Substitutions in a minibinder against diguanylate cyclase

The target was a diguanylate cyclase, represented by this sequence: MPRDIDALTQLYTAAYIEEDLADEMSRARRFGRDLGLLLLEPIIPDTLRLDMNYPVLKRLAQTCRHCTRQVDDGVRLANQILLVLPETSAEGIETIAGKIANSFEECTFTHSNTGQTFVGRFHDARVVFPNEIEDAHQLVDMLKAQLNQSKNASKG

The starting minibinder had this sequence: NEELREEFEAMLEDLVFYGWAFERYENGGDDDEFLPYRFTDEEVREYMSEENMRRFFRQFREALERLLQ

Folding the sequences together gives this model.
């Protein structure tokens, strides 16, 4: 299974969505099992994004890896992480998201040039695969839309 | 559109971060005070391995080609 691995995070690349996610969706539908999806985006002070985006994303990826099962897959999508969680209900997603949040909040990041610090936090979106969605990209787009709504609500 | 811009910015940030890793590798830590991120020796060795360098630049090229379509 020579899936491509992102050089910086060691998560799967976005190529996962087209073939591997579609296979997980098909398997979940065929066997009537839940497929959990969790999309995470780190919160980084706007003035520090250019300098700190990757170090923070890398640490979140490491945290995700420690908090998930061997059967779970992590995928890097630009500045986001998608977790694909076979046989995982809405309650299971909530538990995993909470575990990641608790562990990531223990991380303090320091921007060396300014001395500014911030704590590891993220926005997230959670979905149990709805059977009516046929296309993997459509499913990911739904998650991205939910994430954006969460981000906008936190600003207001 | 906004999705393309976000992908492009992520590619640039990856390239910048990889450049910091290279600088750290070249200088052996002497100039860490000028970098916004403090690398461990293990991280630098991993990033600057031939295998990882080939993977990074292949993935960067592929991402750029997608954006140009």
């Amino acid at each position: 299974m020579p899936r491509d691995i992102d050089a910086l995070t060691q998560l799967y690349t976005a190529a996962y969505i087209e073939e591997d996610l579609a296979d997980e969706m098909s398997r979940a539908r065929r066997f009537g099992r839940d497929l959990g999806l969790l999309l995470l985006e780190p919160i980084i002070p706007d003035t520090l994004r250019l300098d700190m985006n990757y170090p923070v994303l890398k640490r979140l990826a490491q945290t995700c890896r420690h908090c998930t099962r061997q059967v779970d897959d992590g995928v890097r999508l630009a500045n986001q992480i998608l977790l694909v969680l076979p046989e995982t209900s809405a309650e299971g997603i909530e538990t995993i998201a909470g575990k990641i949040a608790n562990s990531f909040e223990e991380c303090t990041f320091t921007h060396s040039n300014t001395g500014q610090t911030f704590v590891g936090r993220f926005h997230d979106a959670r979905v149990v695969f709805p059977n009516e969605i046929e296309d993997a990209h459509q499913l990911v787009d739904m998650l991205k839309a939910q994430l954006n709504q969460s981000k906008n609500a936190s600003k207001g | 559109n906004e999705e393309l811009r976000e992908e492009f910015e992520a590619m640039l940030e990856d390239l910048v971060f990889y450049g910091w890793a290279f600088e750290r590798y070249e200088n052996g830590g002497d100039d860490d005070e000028f970098l916004p991120y403090r690398f461990t020796d293990e991280e630098v060795r991993e990033y600057m391995s031939e295998e990882n360098m080939r993977r990074f630049f292949r993935q960067f090229r592929e991402a750029l080609e997608r954006l140009l379509q």

Every structure and effect reported here came from a computed prediction of the interface, not from measurement.

The first mutant, F39L in a binder loop, was predicted to strengthen binding and became the incumbent. F39 had made no consistent contact with the target, and the smaller leucine only grazed target Y54. Elsewhere, binder E7 gained packing against target L77 and A78 and a hydrogen bond to the A78 backbone. The benefit may have come from a change in how the binder sat, since the local contact explained little.

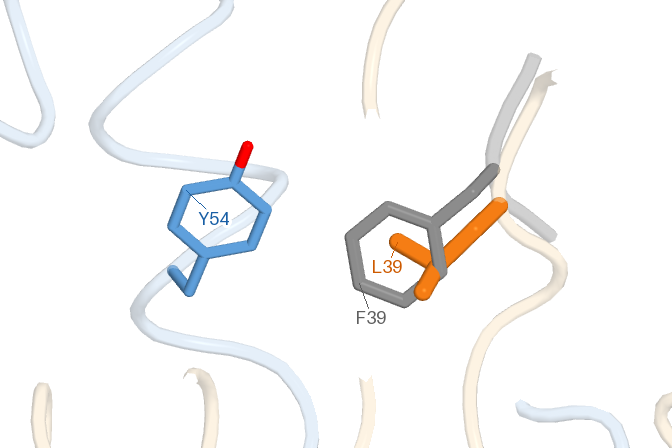
F39L is shown near target Y54, with the old side chain in gray, the new one in orange and the target in blue. Only one of the repeated predictions is pictured each time, with dashes for its possible hydrogen bonds; the text goes by what most predictions agree on, which may be fewer bonds.

The pair E3A and E13Y, both in helix 1, was strongly disfavored by the calculation. Binder E3 had been close to the like-charged target D141, while E13 had formed a salt bridge with target R49 and rested against L50. The mutant could not be placed reliably on the target, so any relief of repulsion at position 3 was apparently outweighed.

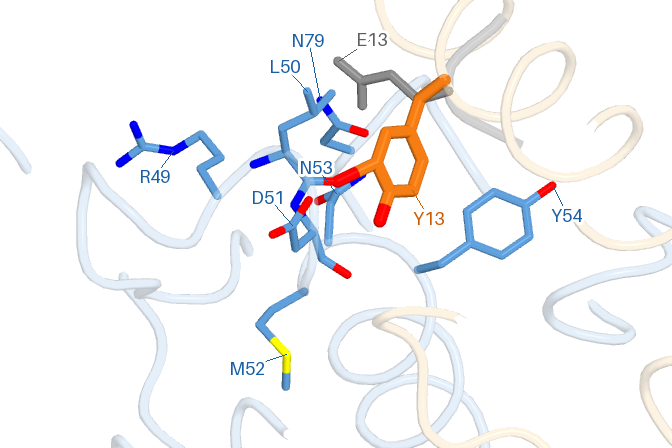
E13Y is shown with target R49, L50, D51, M52, N53, Y54 and N79.

With E7M and F17V in helix 1, the design was less likely to bind, by the model, and the incumbent was retained. Binder E7 had engaged target L77 and A78, and F17 had lain against target Y54. Methionine could not reproduce a carboxylate's hydrogen bond to the A78 backbone, and valine offered less surface than phenylalanine. No dependable pose emerged, and the two effects could not be separated.

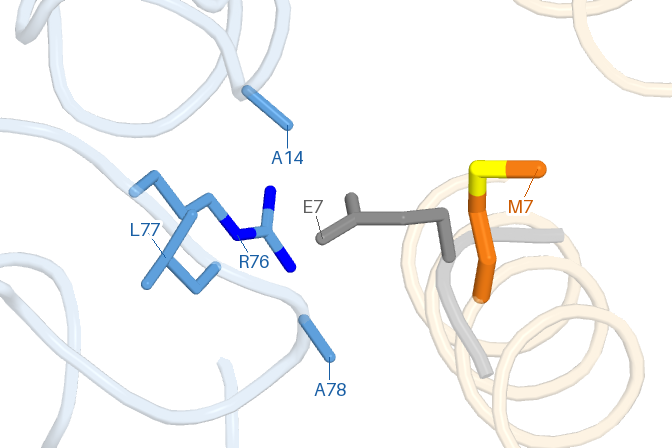
E7M is shown with target A14, R76, L77 and A78.

Combining E13D in helix 1 with R55Y in helix 4 was predicted to weaken binding greatly. Aspartate kept the charge that had paired with target R49 but shortened its reach. Tyrosine put a rigid ring where the flexible arginine had packed against target I5 and A7. Either change might have accounted for the loss of a well-defined complex.

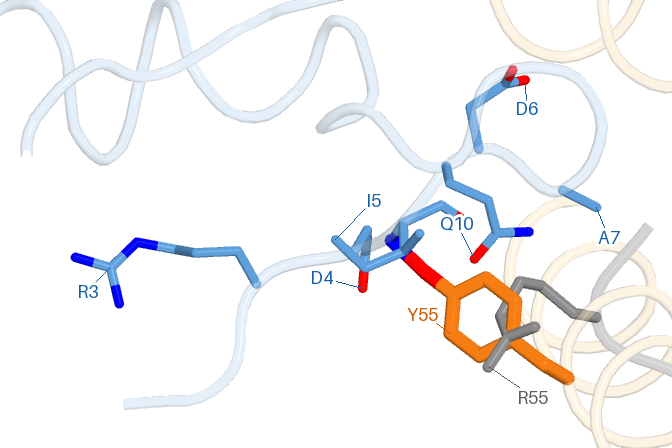
R55Y is shown with target R3, D4, I5, D6, A7 and Q10.

A mutant carrying E7F in helix 1 and E46Y in helix 3 was far less likely to bind, by the model, and its position on the target was uncertain. Aromatic rings replaced two glutamates that had polar partners, the target A78 backbone for E7 and target K58 for E46. The added bulk presumably did not compensate for that hydrogen bond and salt bridge.

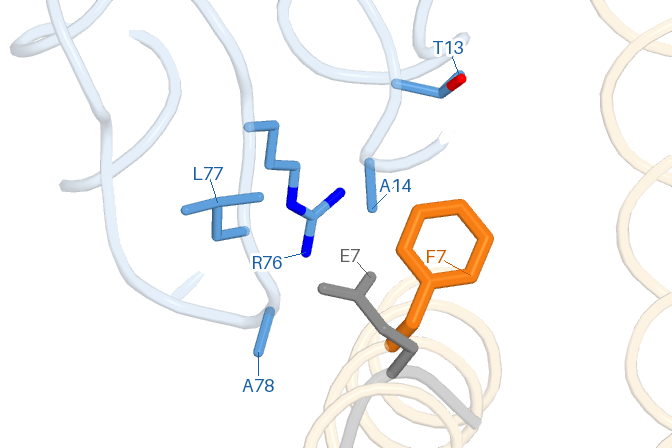
E7F, laid onto the incumbent's pose, is shown with target T13, A14, R76, L77 and A78.

The substitutions P36F, in a loop, and R58Y, in helix 4, were heavily disfavored by the calculation. Binder P36 had packed against target D51 and shared a backbone-to-backbone hydrogen bond with target S112, while R58 had formed a salt bridge with target D4. The mutant had no trustworthy pose. Removing the proline may have loosened the loop, and tyrosine lacked the charge to pair with D4.

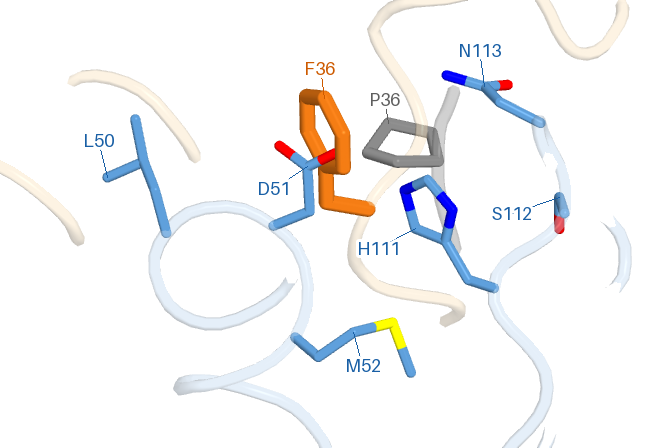
P36F, overlaid on the incumbent's pose, is shown with target L50, D51, M52, H111, S112 and N113.

The single substitution Q59M in helix 4 was predicted to weaken binding sharply. In the incumbent, the glutamine had made hydrogen bonds to target D4 and the backbone of target I5. Methionine, similar in size but without the amide, left the binder with no reliable placement. Because nothing else was changed, this suggested that those hydrogen bonds helped anchor the helix.

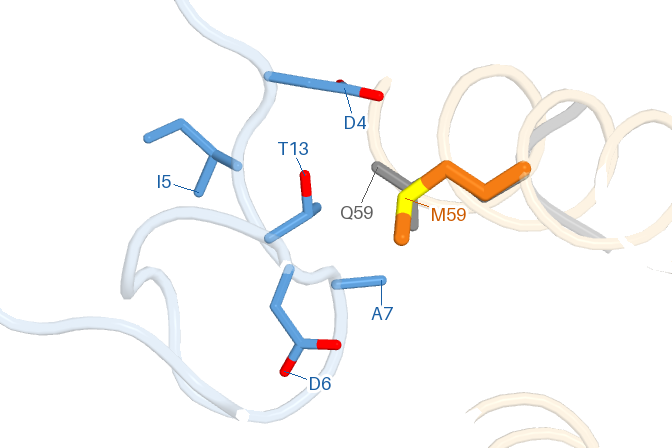
Q59M, laid onto the incumbent's pose, is shown with target D4, I5, D6, A7 and T13.

Introducing E7M together with E46M made binding much less likely, by the model. The glutamates that had bonded to the target A78 backbone and to target K58 were again removed, and the pose was again unresolved. Flexible methionines thus fared poorly, as aromatic rings had, which pointed to lost polar contacts at one or both sites more than to side-chain shape.

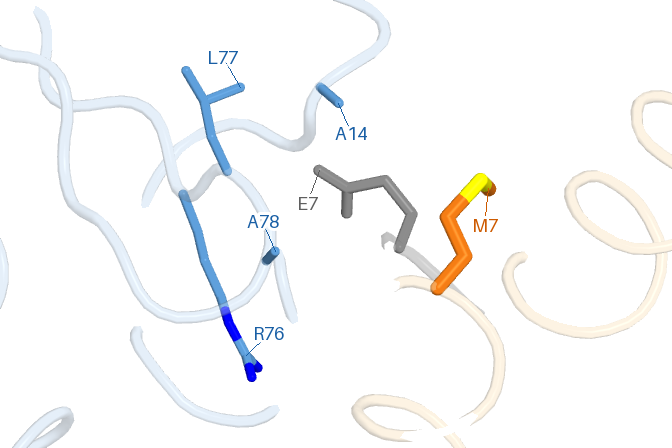
E7M, superimposed on the incumbent's pose, is shown with target A14, R76, L77 and A78.

The mutant with E13Y and Q59F was disfavored by a wide margin in the calculation and gave no credible complex. It lacked both the carboxylate that had paired with target R49 and the amide that had bonded to target D4 and I5. Given the result for Q59M, losing the glutamine may have been sufficient, so the tyrosine's contribution remained unclear.

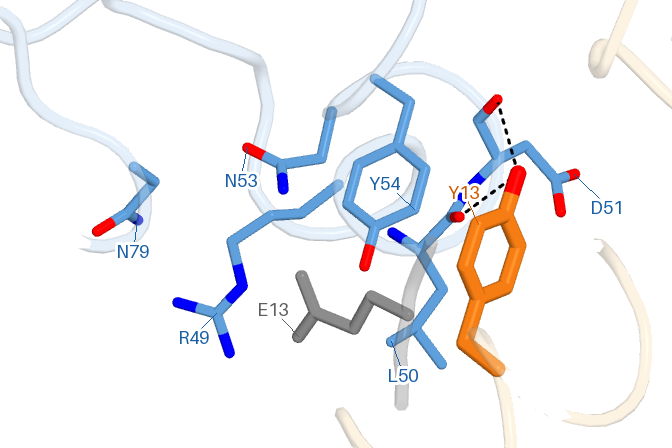
E13Y is shown among target R49, L50, D51, N53, Y54 and N79.

Pairing F17Y in helix 1 with F56H in helix 4 was predicted to weaken binding severely. The two phenylalanines had packed against target Y54 and A7, respectively. Both replacements kept a ring but added polar atoms, which can be costly to bury without a partner. That explanation was tentative, because the mutant's contacts could not be assigned.

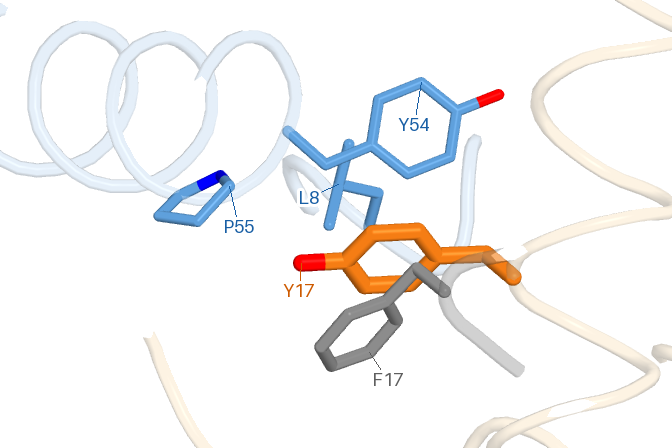
F17Y is shown with target L8, Y54 and P55.

The combination of E3F and F17V in helix 1 was strongly favored by the calculation, and both were carried into the new incumbent. Where binder E3 had faced the like charge of target D141, phenylalanine packed against target A14, I17, L77, H137 and K144. V17 preserved the contact with target Y54, which also gained packing from binder L39 and a hydrogen bond from binder E43. Binder Y47 and F56 lost their packing against target K58 and A7, respectively.

Exchanging a repulsive charge for broad nonpolar contact at position 3 was the most plausible cause, although neither substitution was tested alone. The alanine tried there earlier would have been too small to cover the same surface. Since valine was accommodated at position 17, E7M also became the likelier reason that its pairing with F17V had been disfavored.

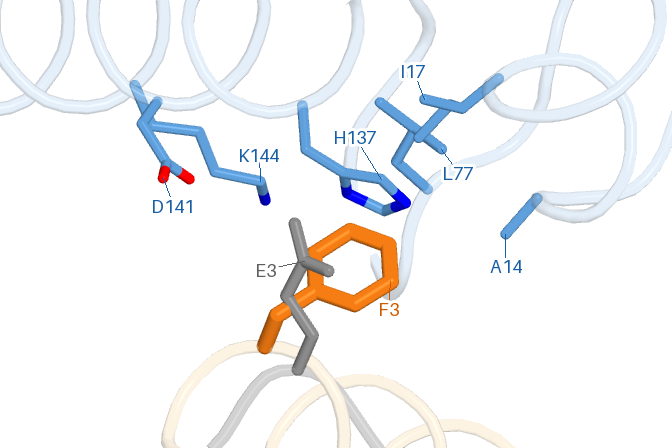
E3F is shown with target A14, I17, L77, H137, D141 and K144.

On this background, L35F in a loop and E43T in helix 3 left the design far less likely to bind, by the model. Binder L35 had only brushed target S112 and N113. E43, in contrast, had packed against target Y54 and K58, with a hydrogen bond to the first and a salt bridge to the second. A short, neutral threonine probably could not fill these roles, though the pose was uncertain and a cost from L35F was not excluded.

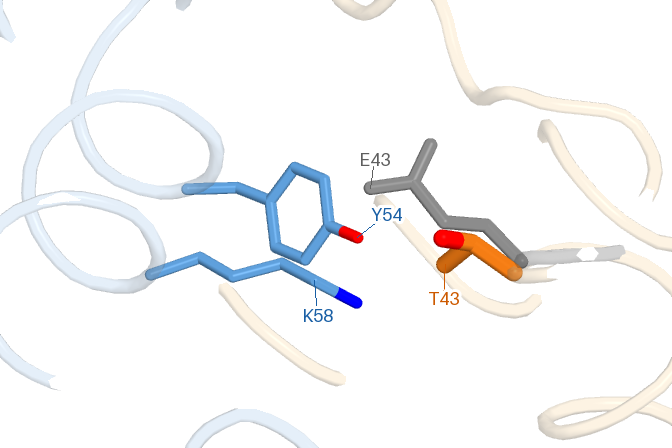
E43T, laid onto the incumbent's pose, is shown with target Y54 and K58.

The helix 1 substitutions E13V and Y18F left predicted binding essentially unchanged and were not adopted. Valine kept the packing against target L50 but gave up the glutamate's salt bridge to R49 and hydrogen bond to N79. F18 packed against target L8, whereas the tyrosine had only skimmed target A7. Binder D14 also gained contact with L8, and binder N52 and R55 with A7, while Q59 stopped packing against target D4. The gains and losses appeared to cancel, indicating that the R49 salt bridge was dispensable in this setting.

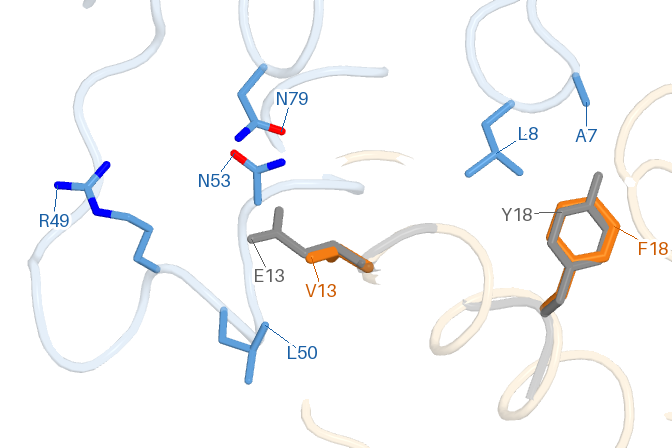
E13V and Y18F are shown with target A7, L8, R49, L50, N53 and N79.

Making E7F alongside A10Q, one turn apart in helix 1, was predicted to weaken binding drastically. Binder E7 had lain against target A14 and L77 and bonded to the A78 backbone, and A10 had also sat against A78. No stable placement was found. Larger side chains may have crowded this close approach, in addition to removing the hydrogen bond.

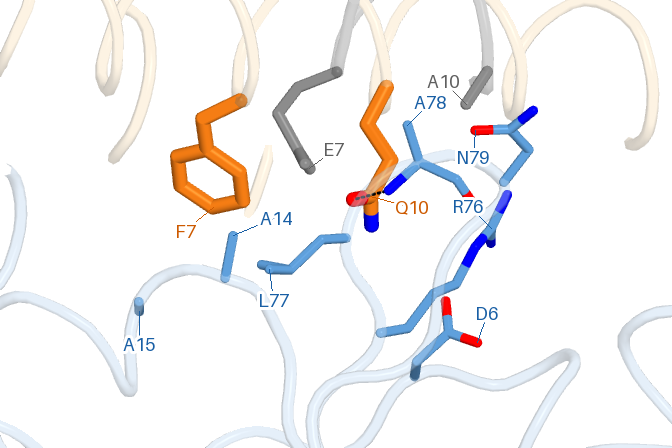
A10Q and E7F are shown with target D6, A14, A15, R76, L77, A78 and N79.

A mutant with E13Q in helix 1 and Y47L in helix 3 was more likely to bind, by the model, and replaced the incumbent. Glutamine lost the salt bridge to target R49 but kept the contacts with L50 and N79 and added a hydrogen bond to N53. Its amide, able both to donate and to accept hydrogen bonds, may have suited the two asparagines. Leucine exchanged the tyrosine's hydrogen bond and packing with target Y54 for contact with target L8, against which binder D14 and Y18 now also packed. The gain could not be assigned to either substitution alone.

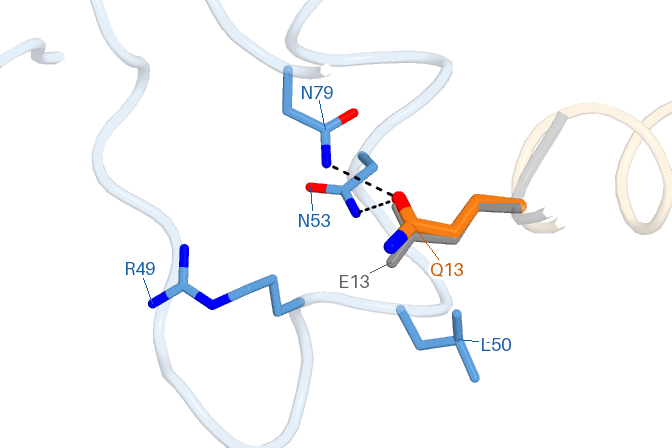
E13Q is shown with target R49, L50, N53 and N79.

Adding W20R in helix 1 and M53L in helix 4 was predicted to strengthen binding, and both were kept. The tryptophan had packed against target D51, whereas arginine formed a salt bridge with it, plausibly a better match for an acidic residue. Binder position 53 made no persistent target contact before or after, although an indirect effect was possible. Binder F34 gained a backbone hydrogen bond to target N113, and L47 lost its contact with target L8.

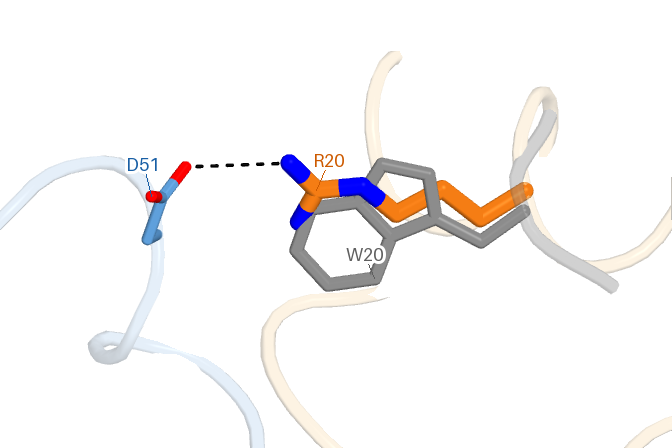
W20R is shown with target D51.

This mutant was the best design overall and was predicted to bind far more strongly than the starting minibinder. It carried E3F, E13Q, F17V, W20R, F39L, Y47L and M53L, giving this sequence: NEFLREEFEAMLQDLVVYGRAFERYENGGDDDEFLPYRLTDEEVRELMSEENLRRFFRQFREALERLLQ

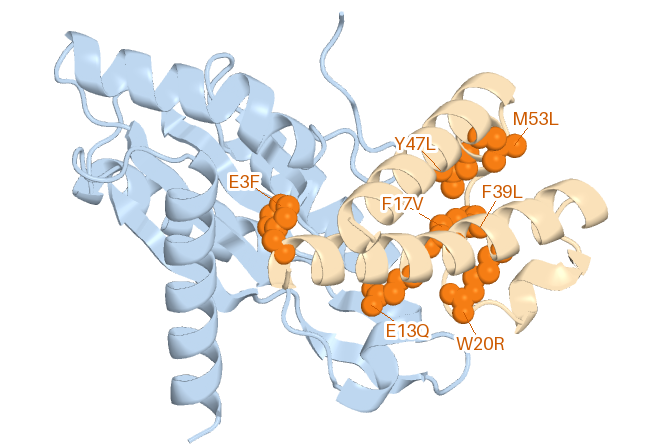
The whole final complex is shown with the target in pale blue, the binder in pale orange and the side chains that differ from the start as orange spheres.

Taken together, the predictions favored a binder that combined nonpolar packing with specific polar anchors. Along helix 1, the preferred design had a large hydrophobic residue at position 3 against target A14, I17, H137 and K144, and a glutamate at 7 and a small residue at 10 beside target A78. It placed a neutral amide at 13 by target N53 and N79, and a positive charge at 20 opposite target D51. Binder V17, Y18, Y37 and L39 covered the surface around target L8 and Y54, and binder D14, which was never varied, paired with target R76. Beyond helix 1, the design retained proline at 36 near target D51 and S112, glutamate at 43 for target Y54 and K58, and arginine at 58 and glutamine at 59 for target D4.

The clearest change to avoid was a nonpolar replacement of binder Q59, which was disfavored even on its own. The calculation also disfavored every mutant that replaced binder E7 or E46, as well as those that enlarged A10, put tyrosine or aspartate at 13, placed polar rings at 17 and 56, or removed P36, E43, R55 or R58. Because those substitutions came in pairs, their individual costs remained inferences.